Biochemist: The target is a killer toxin-like beta/gamma crystallin domain-containing protein from an unclassified Streptomyces.

Target sequence: MKIRRGVRTTVAALALAGGLTLATSGVAQAAVLPVDQQTCQERNDFLTFTGVNGVDRICYATDGNPGDWRGDIWHVGQIWSGHNSGVLYFNEGTETGKSTPFGANQHFFCNDCRITGFHMD

Starting binder: MTVFEEIMEILKDPNKPSNFEVEGLETPLEDPKDYIFILSELSEDYYRLTIRDKDGDVVEDVKIKLKISEEEKDELIEDLEDYVKELNKQ

A model of the two together, with the target as the first chain:
């Protein structure tokens, strides 16, 4: 198990409870794949969304091809790009920008952002 | 003083002496609200901090030479996360 202070991984399983938890509903093209929770907690090469509660974590990777994801990821506090680049789409309910390109090794800090989509290169 | 506190002090008062080399800082950071902070690791000792407002416009875009440990980097990331949470509560 890998423990990092900035990732807040020590209690990820408890984050599935109700309240202000990461919540996602969306449609991916085949190239964008969710990463299982154990692998998501162990590696930092994925596009990673961390909830404002500091414990919820969702990871995405590609199969080696570019892809798009559309939907909603609610209550996001931090986004880590890992080894990926692309575009993040932010939307209503926050006062953050509407779309932002990202490159590898970037941390985005926002409070209770709603992500409405992303493109992975 | 933490790495985060030193960085924020420099951003708010660019004329103050600092222990870090900072490039691209032209105007003091005003009290931010609804900003997105973007920390980019350009190399092991070299970082870029970009701050965007709610309309997507760049408020600050600075490069900082920081020779810090992995523990200090993790603390900086945590401090940035906490700071942004506090800003958006107001």
């Amino acid at each position: 198990m890998k423990i990092r202070r900035g990732v807040r991984t020590t209690v990820a399983a408890l984050a599935l409870a109700g309240g202000l938890t990461l919540a996602t509903s969306g449609v991916a093209q085949a190239a964008v794949l969710p990463v299982d929770q154990q692998t998501c907690q162990e590696r930092n090469d994925f596009l990673t969304f961390t909830g404002v509660n500091g414990v919820d974590r969702i990871c995405y990777a590609t199969d080696g091809n570019p892809g798009d994801w559309r939907g909603d990821i609610w209550h996001v506090g931090q986004i880590w790009s890992g080894h990926n680049s692309g575009v993040l789409y932010f939307n209503e309910g926050t006062e953050t920008g509407k779309s932002t390109p990202f490159g590898a090794n970037q941390h985005f800090f926002c409070n209770d952002c709603r992500i409405t989509g992303f493109h992975m290169d | 003083m933490t790495v985060f506190e030193e960085i924020m002090e420099i951003l708010k008062d660019p004329n103050k002496p600092s222990n870090f080399e900072v490039e691209g800082l032209e105007t003091p950071l005003e009290d931010p609200k609804d900003y997105i902070f973007i920390l980019s690791e350009l190399s092991e000792d070299y970082y870029r901090l970009t701050i965007r407002d709610k309309d997507g416009d760049v408020v600050e875009d600075v490069k900082i030479k920081l020779k810090i440990s992995e523990e200090e980097k993790d603390e900086l990331i945590e401090d940035l996360e906490d700071y942004v949470k506090e800003l958006n509560k107001q």

Structural biologist: Every structure and binding effect here comes from computational prediction rather than laboratory measurement.

Biochemist: Is the K85Y variant predicted to bind more strongly than the starting design?

Structural biologist: No, far more weakly. K85, in the binder's second helix, rests against the target's V52 and hydrogen-bonds to its backbone. With tyrosine, no reliable complex emerges. Perhaps a rigid ring cannot follow lysine's flexible path to that loop.

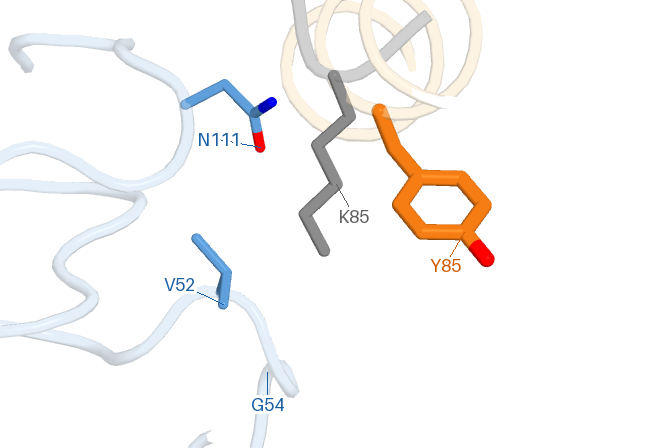
K85Y overlaid on the earlier pose near V52, G54 and N111, with the old side chain gray, the new orange and target residues blue. Only one of the repeated predictions is pictured each time, with dashes for its possible hydrogen bonds; the text follows the consensus of the predictions, so the two can differ.

Biochemist: Should N88G be considered a downgrade?

Structural biologist: No, a predicted upgrade, and the new running best. Further along that helix, asparagine lay against the target's N111. Glycine only grazes it, and the pose shifts. Removing the side chain may let the binder settle more comfortably.

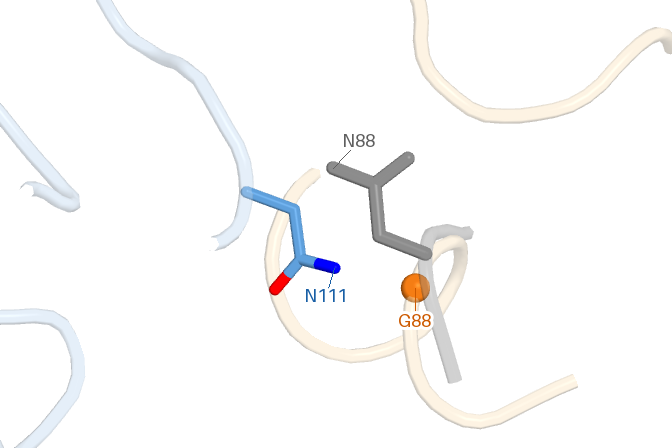
N88G beside target N111, with the old binder overlaid on the new pose.

Biochemist: Give me a call on I36L+E81R: keep, cut, or indifferent?

Structural biologist: Keep both; predicted binding improves. On the binder's first strand, residue 36 trades the target's C110 for T100 and F108 while retaining F90. In the second helix, R81 stays against target F109 but lacks glutamate's hydrogen bond to Q78. The binder's L39 and E41 also gain contacts with target H107. Neither mutation can be credited alone.

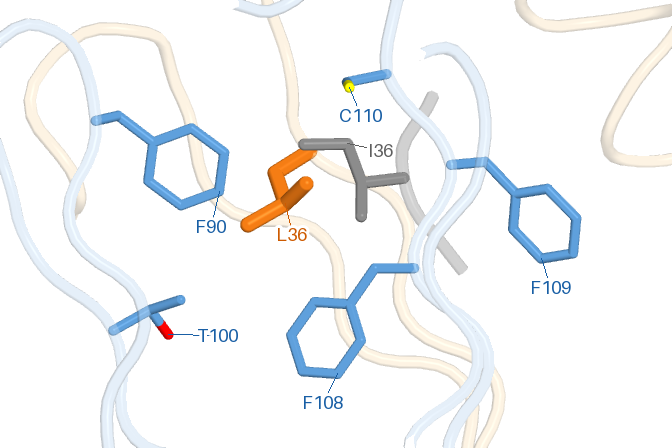
I36L with target F90, T100, F108, F109 and C110.

Biochemist: What would you expect S40N+E75D to do to binding strength?

Structural biologist: Probably weaken it greatly. On the first strand, serine's hydrogen bond to target Q106 becomes mere contact with asparagine. Next door, the binder's E41 loses its hydrogen bonds to target N105 and H107. Helix position 75 has no lasting target contact either way, so I suspect S40N, though it is not isolated.

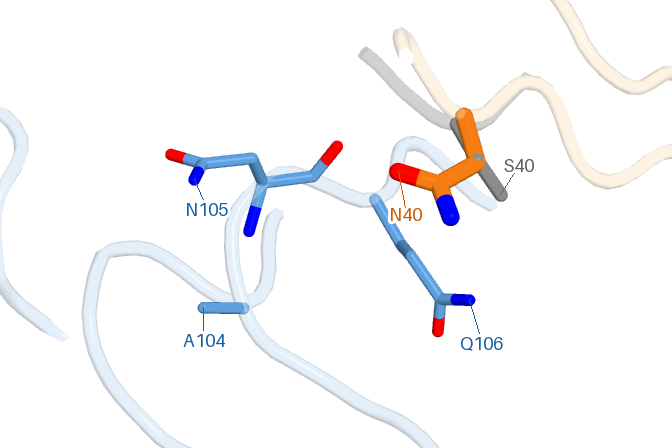
S40N with target A104, N105 and Q106.

Biochemist: What happens to affinity when L39T+D79W is introduced?

Structural biologist: Predicted affinity falls sharply, leaving no dependable pose. The binder's L39 paired its backbone with target H107 and leaned against that residue, while D79, in the second helix, had no steady contact. Threonine may offer too little hydrophobic surface, but the bulky tryptophan could also be responsible.

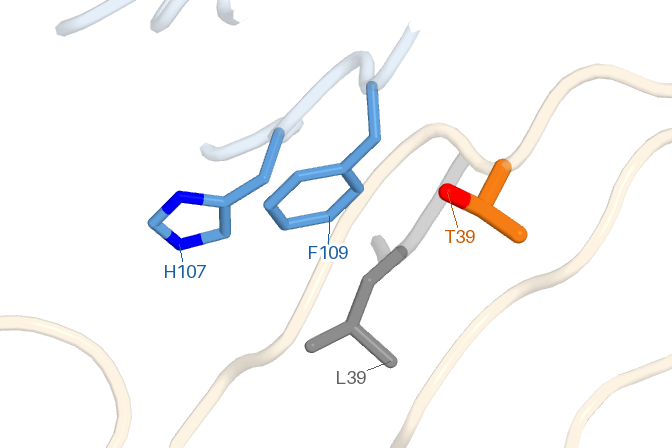
L39T overlaid on the earlier pose near target H107 and F109.

Biochemist: Is Y46E a stronger binder than the running best?

Structural biologist: No, equivalent in the prediction, so tyrosine stays. Neither side chain at this second-strand position engages the target consistently. The binder's L36 slips off target F90 at no apparent cost.

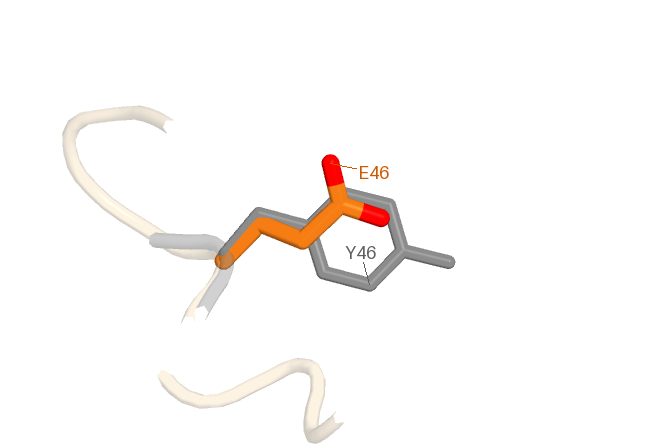
Y46E, with no target residue close enough to draw.

Biochemist: Would I77Q count as a downgrade?

Structural biologist: Yes, a large predicted downgrade. From the second helix, isoleucine covers the target's H107 and F109. Glutamine gains a hydrogen bond to H107 but leaves F109, and the binder's I38, L39 and E41 each lose contact with the target's strand to some degree. A polar bond seems a poor exchange for hydrophobic packing here.

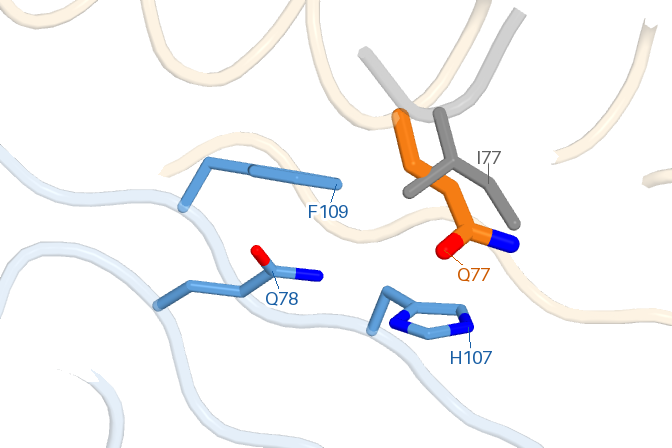
I77Q with target Q78, H107 and F109.

Biochemist: Keep, cut, or indifferent on L36Y?

Structural biologist: Cut; predicted binding worsens greatly. Leucine nestles among the target's F90, T100 and F108, whereas tyrosine touches only C110. The ring and its hydroxyl may fit that largely nonpolar patch poorly, and a new contact between binder R81 and target G54 does not compensate.

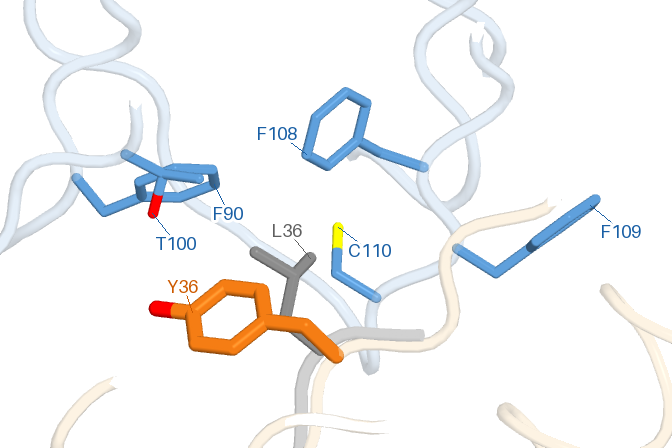
L36Y with target F90, T100, F108, F109 and C110.

Biochemist: What should E41R do to binding, if anything?

Structural biologist: Probably weaken it a great deal. The binder's E41 lies against target W80 and H107 and hydrogen-bonds to the histidine. Arginine retains only the backbone bond to target N105. Longer and oppositely charged, it apparently cannot replace the carboxylate, which can accept a hydrogen bond from histidine.

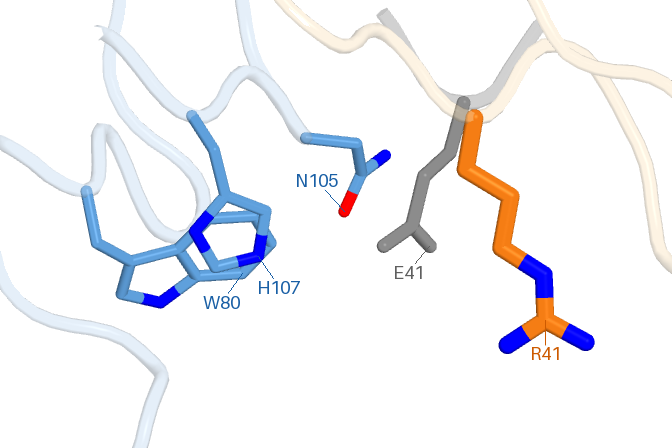
E41R with target W80, N105 and H107.

Biochemist: How does affinity respond to E86S?

Structural biologist: Predicted affinity holds steady, and glutamate remains. Although this position neighbors K85 in the binder's second helix, neither residue here keeps a hold on the target.

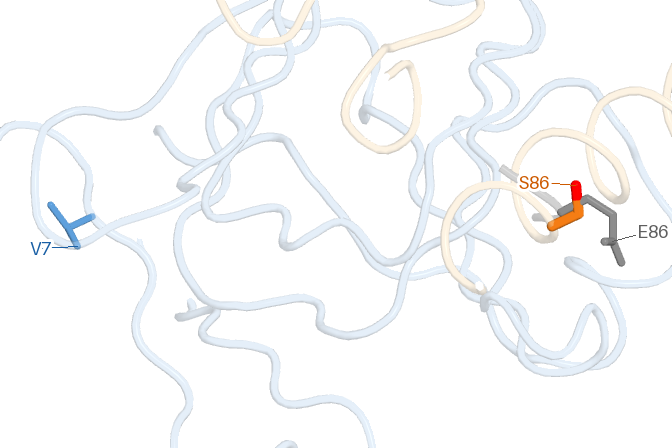
E86S with target V7.

Biochemist: Does F37W bind more strongly than the running best?

Structural biologist: No, the two are predicted to be equivalent, so phenylalanine stays. Both first-strand aromatics lie against target F109 and pair with its backbone. The larger ring seems tolerated without adding anything.

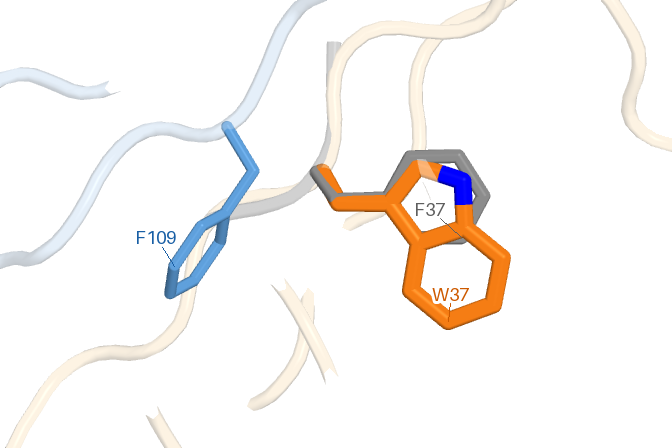
F37W beside target F109.

Biochemist: Should we regard I77K+L80I as a downgrade?

Structural biologist: Yes, a predicted downgrade. Both helix positions still touch target F109, but residue 77 lets go of H107, and the binder's E41 loses its backbone bond to N105. New contacts from binder R52 to target S99 and T100 do not offset this. As with I77Q, a polar residue at 77 may be the problem, though L80I could contribute.

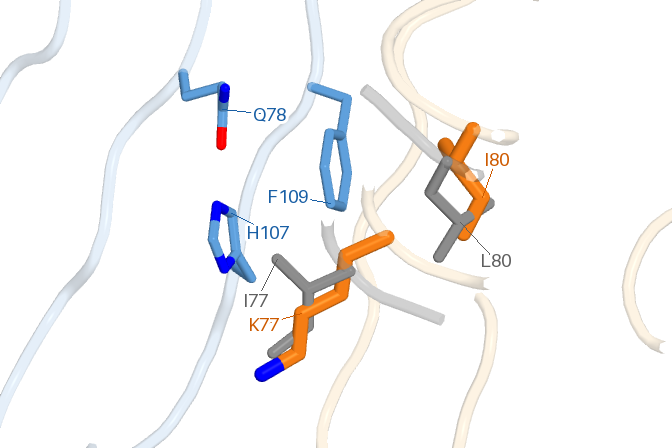
I77K+L80I with target Q78, H107 and F109.

Biochemist: Your call on T27K: keep, cut, or indifferent?

Structural biologist: Keep; predicted binding improves, making this the running best. Position 27 sits in a binder loop and has no stable target contact before or after, so the contacts do not explain the gain.

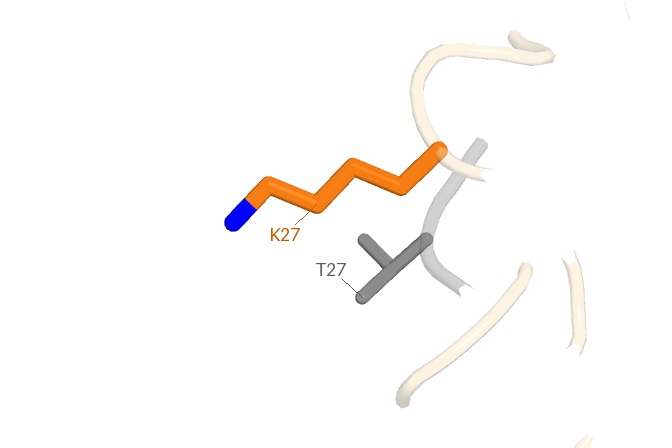
T27K, with no target residue near enough to show.

Biochemist: What do you expect from I38L+G88D?

Structural biologist: Probably much weaker binding, with no trustworthy pose. The binder's I38 rested on target Q106 and F108, and leucine branches differently and favors strands less. Aspartate also puts bulk and charge back beside target N111, where glycine had helped. Either mutation could be the cause.

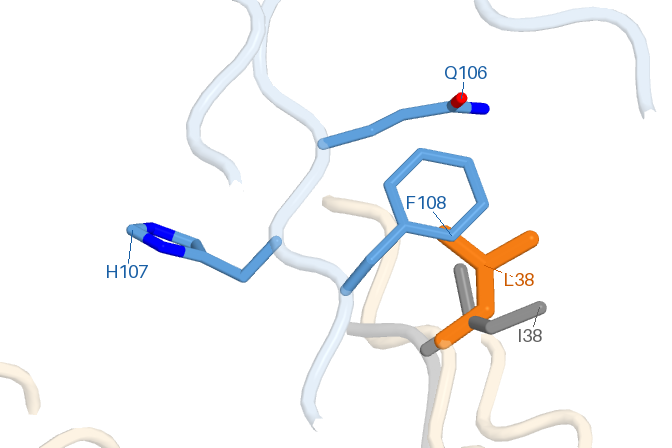
I38L overlaid on the earlier pose near target Q106, H107 and F108.

Biochemist: What happens to affinity with L36F?

Structural biologist: Predicted affinity falls. In the current running best, leucine touches just target F108. Phenylalanine keeps that and adds F90 and C110, yet fares worse. Together with L36Y, this suggests that an aromatic ring sits awkwardly here, even when it reaches more of the target.

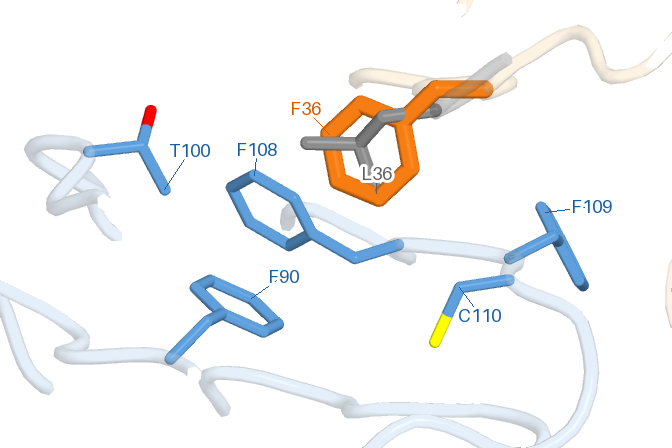
L36F with target F90, T100, F108, F109 and C110.

Biochemist: Is E41D a stronger binder than the running best?

Structural biologist: No, it is predicted to be weaker. Aspartate keeps the charge and the backbone bond to target N105, but loses W80 and H107, just as arginine did. Being one methylene shorter than glutamate, it probably cannot reach them.

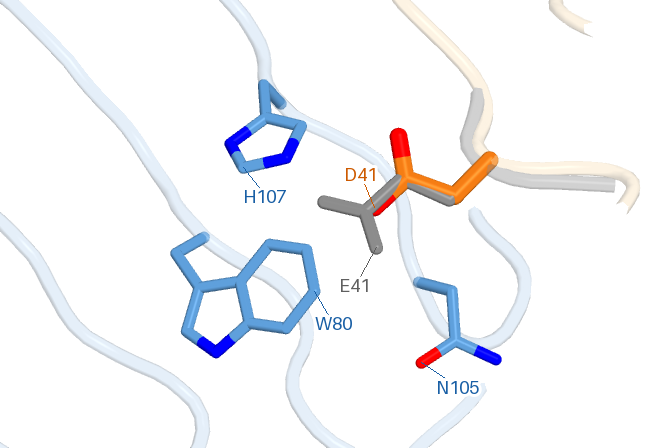
E41D with target W80, N105 and H107.

Biochemist: Which design is best overall?

Structural biologist: The one carrying T27K+I36L+E81R+N88G. It is predicted to bind far better than the start, with a confidently modelled interface.

Final binder: MTVFEEIMEILKDPNKPSNFEVEGLEKPLEDPKDYLFILSELSEDYYRLTIRDKDGDVVEDVKIKLKISEEEKDELIEDLRDYVKELGKQ

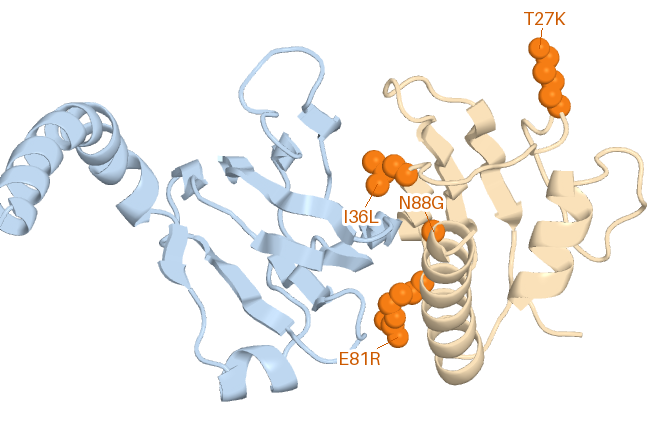
The whole final complex, with the target pale blue, the binder pale orange and side chains changed from the start as orange spheres.

Biochemist: What does this target want from a binder?

Structural biologist: The predictions favor a strand that pairs with the target's backbone at N105, H107 and F109, here through binder residues 41, 39 and 37. Along it, they favor leucine at 36 against target F108, an aromatic at 37 against F109, and glutamate at 41 reaching W80 and H107. I38, L39 and S40 look worth preserving, though each was changed only alongside another mutation.

From the helix, they favor hydrophobic cover for target F109, supplied by the binder's I77, L80 and V84. In the final model, R81 hydrogen-bonds to target Q78 and K85 to the V52 backbone, while glycine at 88 seems to leave useful room near N111.

The predictions argue against aromatics at 36, tyrosine at 85, polar residues at 77, and arginine or aspartate at 41. A side chain's fit appears to matter more than how much of the target it touches.